Fitting a nanobody to a charged patch on a terminase

This site on a Bryobacterales terminase posed a mixed chemical problem: exposed nonpolar side chains sat among acids and arginines, so a binder had to cover the greasy surface while finding partners for charges of both signs. All the complexes were predicted, and every outcome was judged from those models rather than measured.

Target: MPSSEFRLWADADRFARGALNFTPDPVQAEILRSTSRRILLNCCRQWGKSTVTAALIAHRLVHGGPRTLVVAVAPALRQSAELLHKTAAFLRLCDIRPRGDGRNQASLVLPNGARMVALPGRDATIRGFSAVSLLVFDEAARVPDETYFALRPMIAANSNAAIFAISTPHGQTGFFYDAWINGGSTWSRWQVTAPECPRIGPEFLEEERHNLTDIWFRQEYLCEFLQSQDCVFPADLVDAALFGSEDPL

Starting nanobody: QVQLVESGGGLVQAGGSLRLSCAASGFTGSINEAHWYRQAPGKEREWVAAINADGDSKHYADSVKGRFTISRDNAKNTVYLQMNSLKPEDTAVYYCNVEIDISPNNFEDYWGQGTQVTVSS

Modelled complex:
């Protein structure tokens, strides 16, 4: 029989529980156990998407072999770098001390040769990357289509490569919405709204409902893909615009 | 063995049109997502257009929107790129990339060899 440690390392859910001291909620556990190579996660704010994503990445870096390459993309470098930093923190819990690659502003190189690179969306022209094992889009609904499609070829030389795209919605446009609605059975989909999240209490959620416009609450907490006519101004401008948020669809 | 053959490239005057074809063969399955890319000499490969399996979702790079149209004929396992109002900046080798659904939950990405498009001023 394989040892309990072998099962721990072979399954990202067990790896998270045993090696990362992270207990996934039921949906996080399903995602960690998934074998899908195309994952869409339409998740609310505060659910812990960065934590579960970092656990997934850490598992891939530790178990995927020395040629493993993970590329993480978000609209801004700060966002993708935060995901990289969470991943590094998990690796340290495994007594793994990653180093930078000396080339990229945000990178990890593990002793086993596995690598992770964090990139911003608009400047994510990747030269020299090939056979990417896992391509992660954080805040994917806000990543430009050109970035997404430019990066897809990087997984082509690796038959086990995967794409993981997570976001709150951002209108009925772009590759994230399109994959959600029109991507067919190739994509595995999970939706987690704030009422469904076990760590978000009803009092906090009611407070957020009162503090945000209806449009922003529906988008960020209820994970609704709103029509473009529903979004008139950025959230920081809504309080200054009398009656502006009542424009029709 | 899976083969992708691009065709339809050539030399054309600015303002002209070309239609590229990408014919896929050598498999028992269907084309999922398909894409066109291009690479000019000394430049990085650039995404041009994408189309989903059913053909009802299409995406374009900003530089080609309104001028290029991607389409597909699933009966022929062929993807097309109609290029209108061509500019010298469109000069490049054009590559087809397809994701082929070999069996349930099993798919692979493939690249064609490229076809040259040259737009003279």
């Amino acid at each position: 029989m394989p040892s309990s440690e072998f099962r721990l390392w072979a399954d990202a859910d067990r790896f998270a529980r045993g090696a990362l001291n992270f207990t996934p909620d039921p949906v996080q556990a399903e995602i960690l156990r998934s074998t899908s190579r195309r994952i869409l996660l339409n998740c609310c704010r505060q659910w812990g998407k960065s934590t579960v994503t970092a656990a997934l990445i850490a598992h891939r870096l530790v178990h995927g072999g020395p040629r493993t390459l993970v590329v993480a993309v978000a609209p801004a470098l700060r966002q993708s770098a935060e995901l990289l930093h969470k991943t590094a923190a998990f690796l340290r819990l495994c007594d793994i001390r990653p180093r930078g690659d000396g080339r990229n502003q945000a990178s990890l190189v593990l002793p086993n040769g596995a690598r992770m690179v964090a990139l911003p969306g608009r400047d994510a022209t990747i030269r020299g990357f090939s056979a990417v094992s896992l391509l992660v889009f954080d805040e994917a609904a806000r990543v430009p289509d050109e970035t997404y499609f430019a990066l897809r070829p990087m997984i082509a030389a690796n038959s086990n490569a995967a794409i993981f795209a997570i976001s709150t919605p951002h209108g009925q446009t772009g590759f994230f919405y399109d994959a959600w609605i029109n991507g067919g059975s190739t994509w595995s989909r999970w939706q987690v709204t704030a009422p469904e999240c076990p760590r978000i209490g009803p009092e906090f959620l009611e407070e957020e409902r009162h503090n945000l416009t209806d449009i922003w609450f529906r988008q960020e907490y209820l994970c609704e893909f709103l029509q473009s006519q529903d979004c008139v101004f950025p959230a920081d401008l809504v309080d200054a615009a009398l009656f502006g948020s009542e424009d029709p669809l | 063995q899976v083969q992708l053959v691009e065709s339809g490239g050539g030399l054309v005057q600015a303002g002209g049109s070309l239609r590229l074809s990408c014919a896929a063969s050598g498999f028992t399955g269907s084309i999922n997502e398909a894409h066109w890319y291009r690479q000019a000499p000394g430049k990085e490969r650039e995404w041009v257009a994408a189309i989903n399996a059913d053909g009802d979702s299409k995406h374009y790079a900003d530089s080609v929107k309104g001028r290029f149209t991607i389409s597909r004929d699933n009966a022929k396992n062929t993807v097309y790129l109609q290029m209108n109002s061509l500019k010298p900046e469109d000069t490049a080798v054009y590559y087809c990339n397809v994701e082929i659904d070999i069996s349930p939950n099993n798919f692979e990405d493939y690249w064609g060899q490229g076809t040259q498009v040259t737009v003279s001023s």

Numbering runs sequentially along each chain, not by an antibody scheme, and every edit is on the binder. At the start, binder H35, Y37, W47, A50 and H59 surrounded target F149, while binder E33, E99 and D109 formed salt bridges with target R152. This served as the initial working design.

Trial 1 was N52R+N106S. Following these edits, the binder was predicted to bind much more tightly. Binder N52 had only grazed target N182, whereas R52 formed a salt bridge with target D178 and lay against A179. Binder position 106 gave up a faint contact with target R37. The pose shifted, and binder H35 and Y37 gained hydrogen bonds to target R152. The new charge pair seemed the likeliest cause, though it was not isolated. Both edits entered the working design.

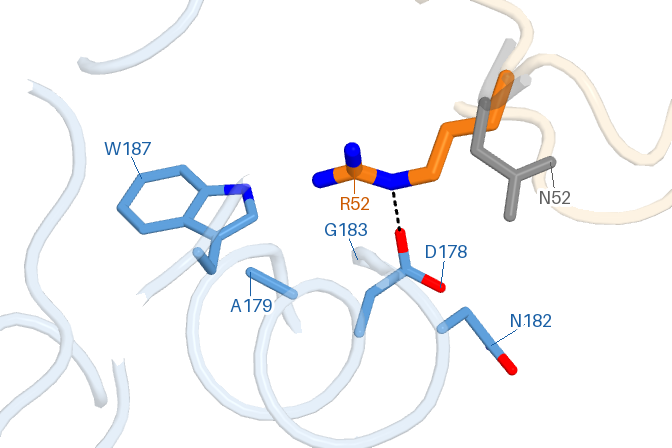
N52R beside target D178, A179 and N182, with the old side chain gray, the new one orange and target residues blue. The close-ups each come from a single predicted structure, whose polar contacts are dashed; the discussion ignores those that don't recur across predictions.

Trial 2 was A50E+N105S. My guess from the modelling was that it weakened binding greatly, and it was dropped. No reliable pose emerged, so there were no new contacts to read. Binder A50 had rested on target F149, and N105 had brushed target T35 and R37. Burying a carboxylate against an aromatic ring could plausibly have been costly.

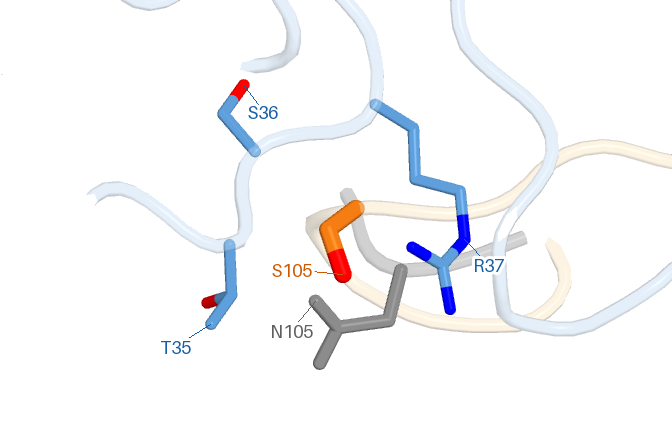
N105S, laid onto the earlier pose, near target T35, S36 and R37.

Trial 3, A53W+G55S+D109Q, came out as probably a much better binder in the prediction. Binder Q109 traded the aspartate's salt bridge with target R152 for a hydrogen bond to that residue's backbone and contact with target A156. Binder S55 newly touched target N182, while W53 found no lasting partner. With binder E33 and E99 already serving the arginine, a neutral amide may have fitted better than another acid. All three edits were kept.

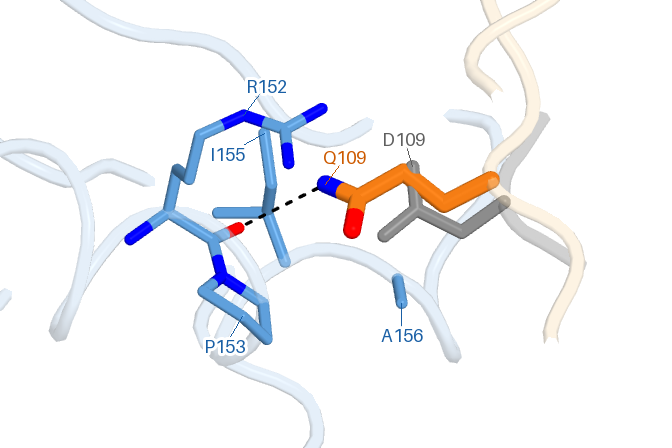
D109Q with target R152, P153, I155 and A156.

Trial 4 set A50F+R52L against the working design, which kept a large predicted advantage. Binder F50 reached beyond target F149 to R152 and P153, but L52 lost the salt bridge to target D178 and lay on F149 instead. The nanobody docked differently, suggesting that the extra nonpolar contact came at the expense of the original fit.

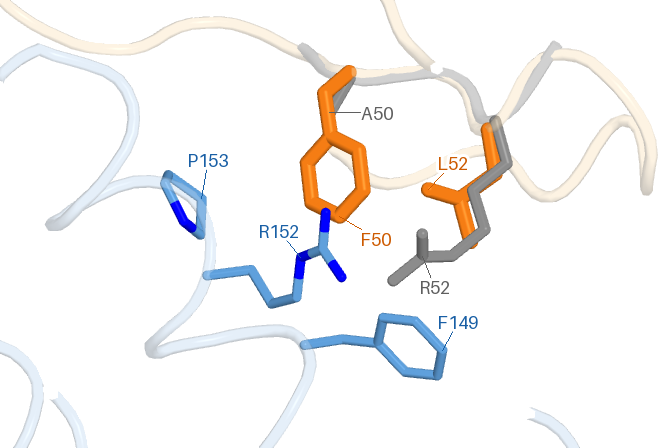
A50F+R52L, with the old binder laid onto the new pose, near target F149, R152 and P153.

Trial 5 was R52N+N105G+Q109G. With these edits, the binder was expected to hold far less tightly, and none was kept. Binder N52 could not replace the salt bridge to target D178, and G109 lost the hydrogen bond to the target R152 backbone. Binder H35 and Y37 also let go of R152. A new backbone hydrogen bond from binder G105 to target R37 apparently fell well short of compensating.

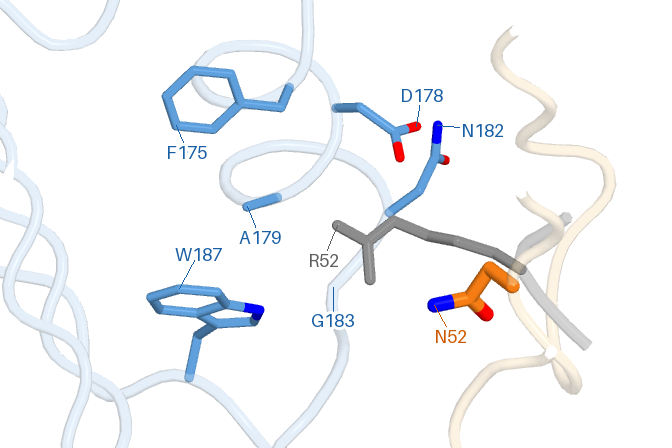
R52N beside target D178, A179, N182 and G183.

Trial 6 was N97D+N105Q. My reading of the prediction was that it weakened binding, so the working design stayed. Binder Q105 gained a hydrogen bond to target T35. However, D97 lost the one that N97 had made to target R152, and binder H35 and Y37 lost theirs too. An acid near an arginine sounds attractive, but it may have disturbed this polar network.

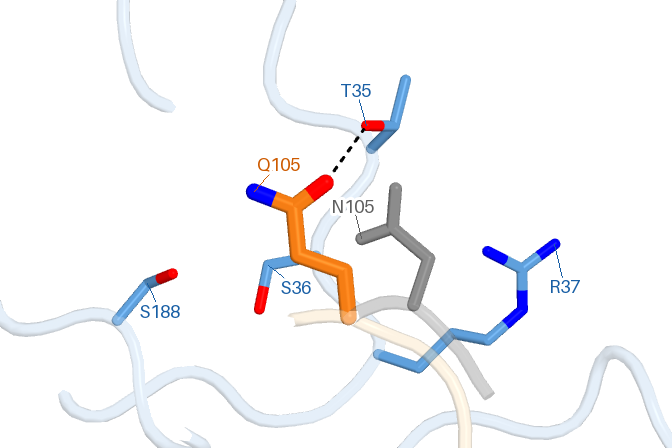
N105Q near target T35, S36 and R37.

Trial 7, D101L+P104D, was probably a better binder according to the model. Binder D101 had hardly reached target T186, while L101 settled against it, plausibly because leucine suits threonine's methyl group. Binder position 104 had no consistent contact either way. Binder F107 gained a backbone hydrogen bond with target S159, although binder H35 and Y37 lost their hydrogen bonds to target R152. Both edits were carried forward.

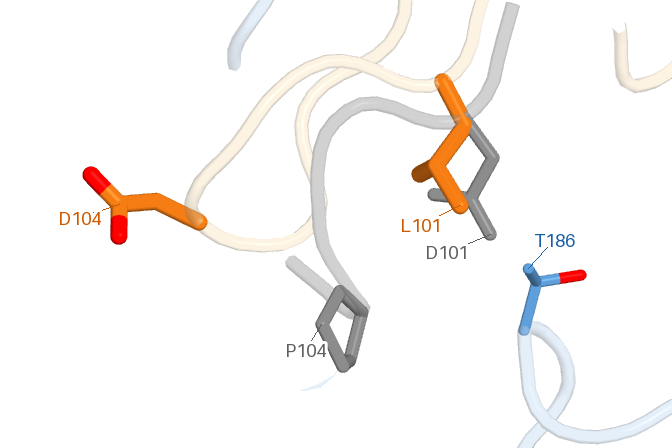
D101L+P104D near target T186.

Trial 8 compared E33Q+A50V with the working design, and predicted binding strongly favored the working design. Binder Q33 lost the salt bridge to target R152 and ended up skimming target P198, while V50 no longer met target F149. The binding orientation had changed. Either the missing charge or the branched side chain could have been responsible.

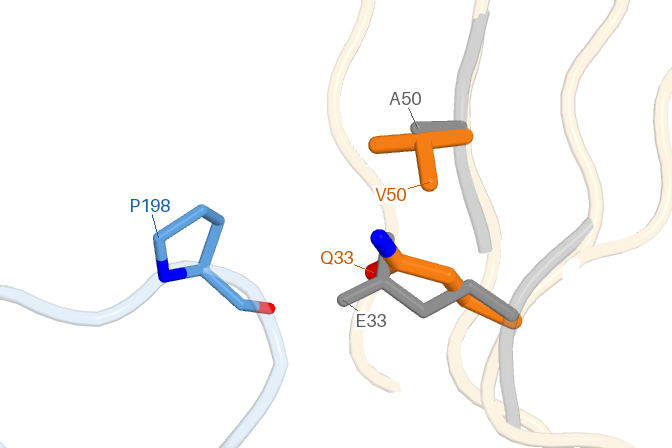
E33Q+A50V, with the old binder laid onto the new pose, near target P198.

Trial 9 was A50R+F107R. Following this pair, modelled binding was much weaker, and it was discarded. Binder R50 stayed on target F149 and even formed a salt bridge with D178, but binder H59 lost its hydrogen bond to target D145. Binder F107 had lain against target R38 and T186. Its replacement hydrogen-bonded to T186 but put a positive charge beside R38, which was likely repulsive.

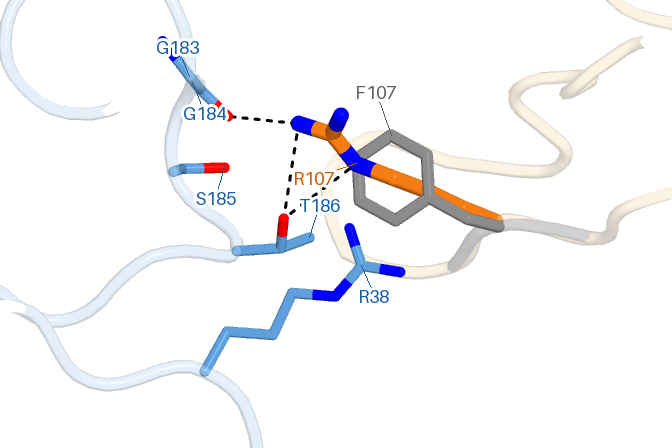
F107R, with the old binder laid onto the new pose, beside target R38 and T186.

Trial 10 was I102N+N105D. My guess from the models was that it left binding about unchanged, so it was not adopted. Binder position 102 lost only a marginal contact with target S159. Binder D105 kept the same hydrogen bond to target R37 as N105. That bond used the binder's backbone, which may explain why the side chain swap mattered little.

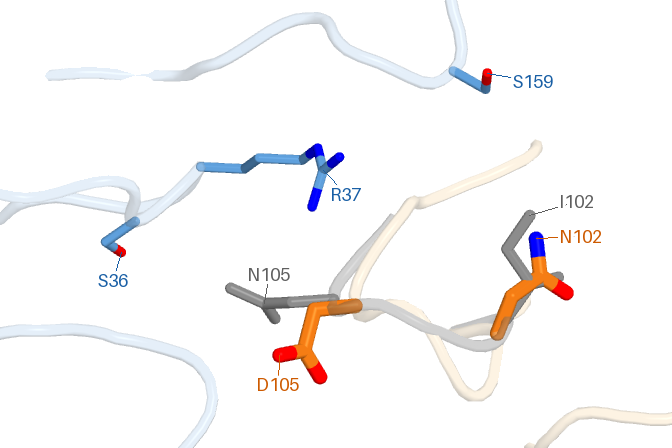
I102N+N105D near target S36, R37 and S159.

Trial 11, S57I+F107A, was predicted to be a worse binder and was set aside. Binder I57 still touched target N182 but lacked the hydroxyl that had bonded to target D178. Binder A107 scarcely reached target R38 and T186 and lost the backbone bond with S159. Either loss could have contributed.

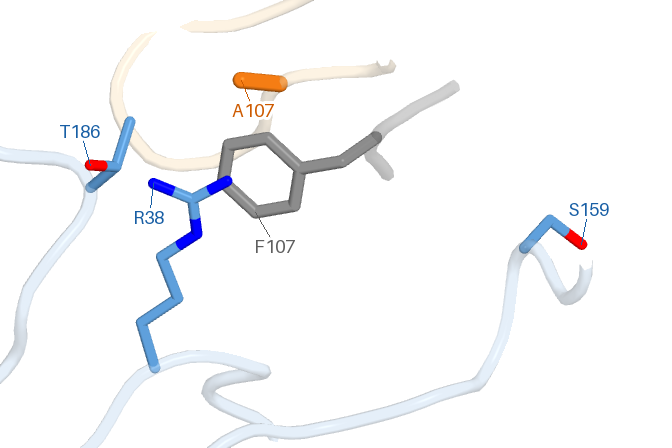
F107A with target R38, S159 and T186.

Trial 12 matched S106A+F107V against the working design for a predicted tie, and nothing was carried forward. Binder A106 lost hydrogen bonds to target R37 and N160, and V107 made only slight contact with target R38 and T186. Binder E33 lost its salt bridge to target R152, but binder H35 and Y37 regained hydrogen bonds there, perhaps balancing the losses. The ring at 107 therefore looked replaceable.

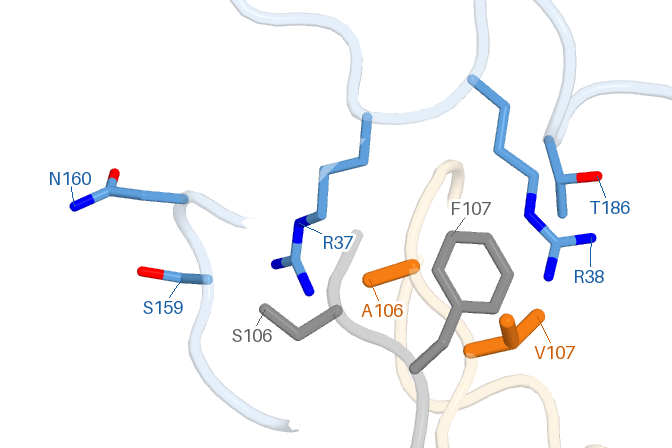
S106A+F107V near target R37, R38, N160 and T186.

Trial 13 was K58T+Q109F. After these edits, the binder was expected to bind less tightly, and both were dropped. Binder position 58 stayed out of contact. Binder F109 covered target I155 and A156 but gave up the hydrogen bond to the R152 backbone, which suggested that the polar link was worth more than added bulk.

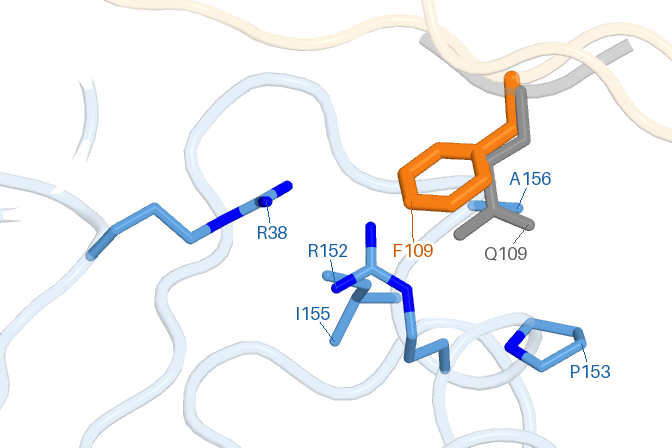
Q109F with target R152, I155 and A156.

Trial 14 was R52P+I102R. I took the prediction to mean weaker binding, and the working design stood. Binder R52 had paired with target D178 and stretched across A179, N182 and G183, whereas P52 barely reached D178. Binder R102 found no regular partner. Losing the arginine at 52 was the more likely cause.

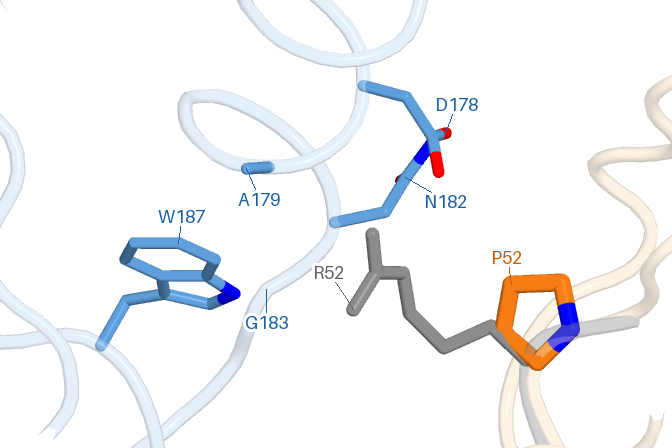
R52P beside target D178, A179, N182 and G183.

Trial 15, H59Q+S106Y+E108T, was probably a neutral change in the model and was not kept. Binder Q59 still bonded to target D145 and lay on F149, but lost the hydrogen bond to D178. Binder Y106 kept a bond to target R37, swapping the one to N160 for contact with R37 and S159. Binder position 108 lost only a glancing touch on target S159. These exchanges apparently evened out.

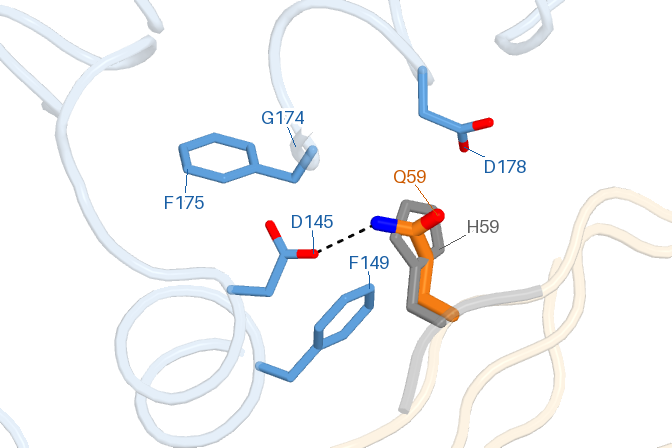
H59Q among target D145, F149 and D178.

The best design overall came from trial 7 and carried N52R+A53W+G55S+D101L+P104D+N106S+D109Q. It had a confidently modelled interface and was predicted to bind far better than the start.

Final sequence: QVQLVESGGGLVQAGGSLRLSCAASGFTGSINEAHWYRQAPGKEREWVAAIRWDSDSKHYADSVKGRFTISRDNAKNTVYLQMNSLKPEDTAVYYCNVEILISDNSFEQYWGQGTQVTVSS

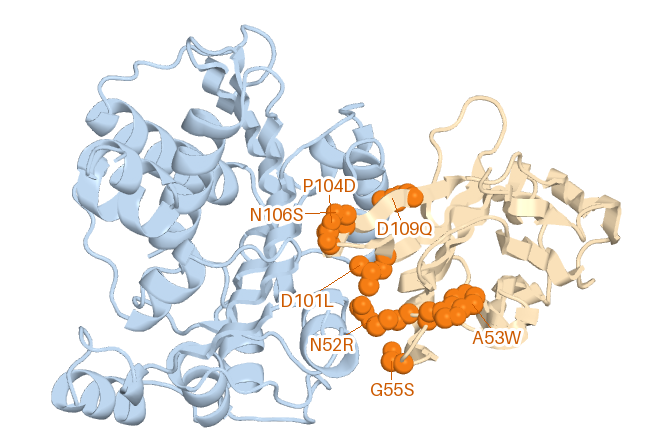
The whole final complex, target pale blue and binder pale orange, with side chains that differ from the start as orange spheres.

For this target, the predictions favored a core of binder H35, Y37, W47 and H59 around target F149 and P153, with a small alanine at binder 50. Target D178 was best served by a long cation at binder 52, with the hydroxyl of binder S57 nearby. Around target R152, the favored binder residues were acids at 33 and 99 and neutral amides at 97 and 109. Leucine at binder 101 suited target T186, while binder 102, 105 and 106 seemed more forgiving.

The predictions argued against enlarging binder 50, replacing binder R52, or putting a positive charge at binder 107 beside target R38. Because edits always came in groups, these single-position preferences remain inferences.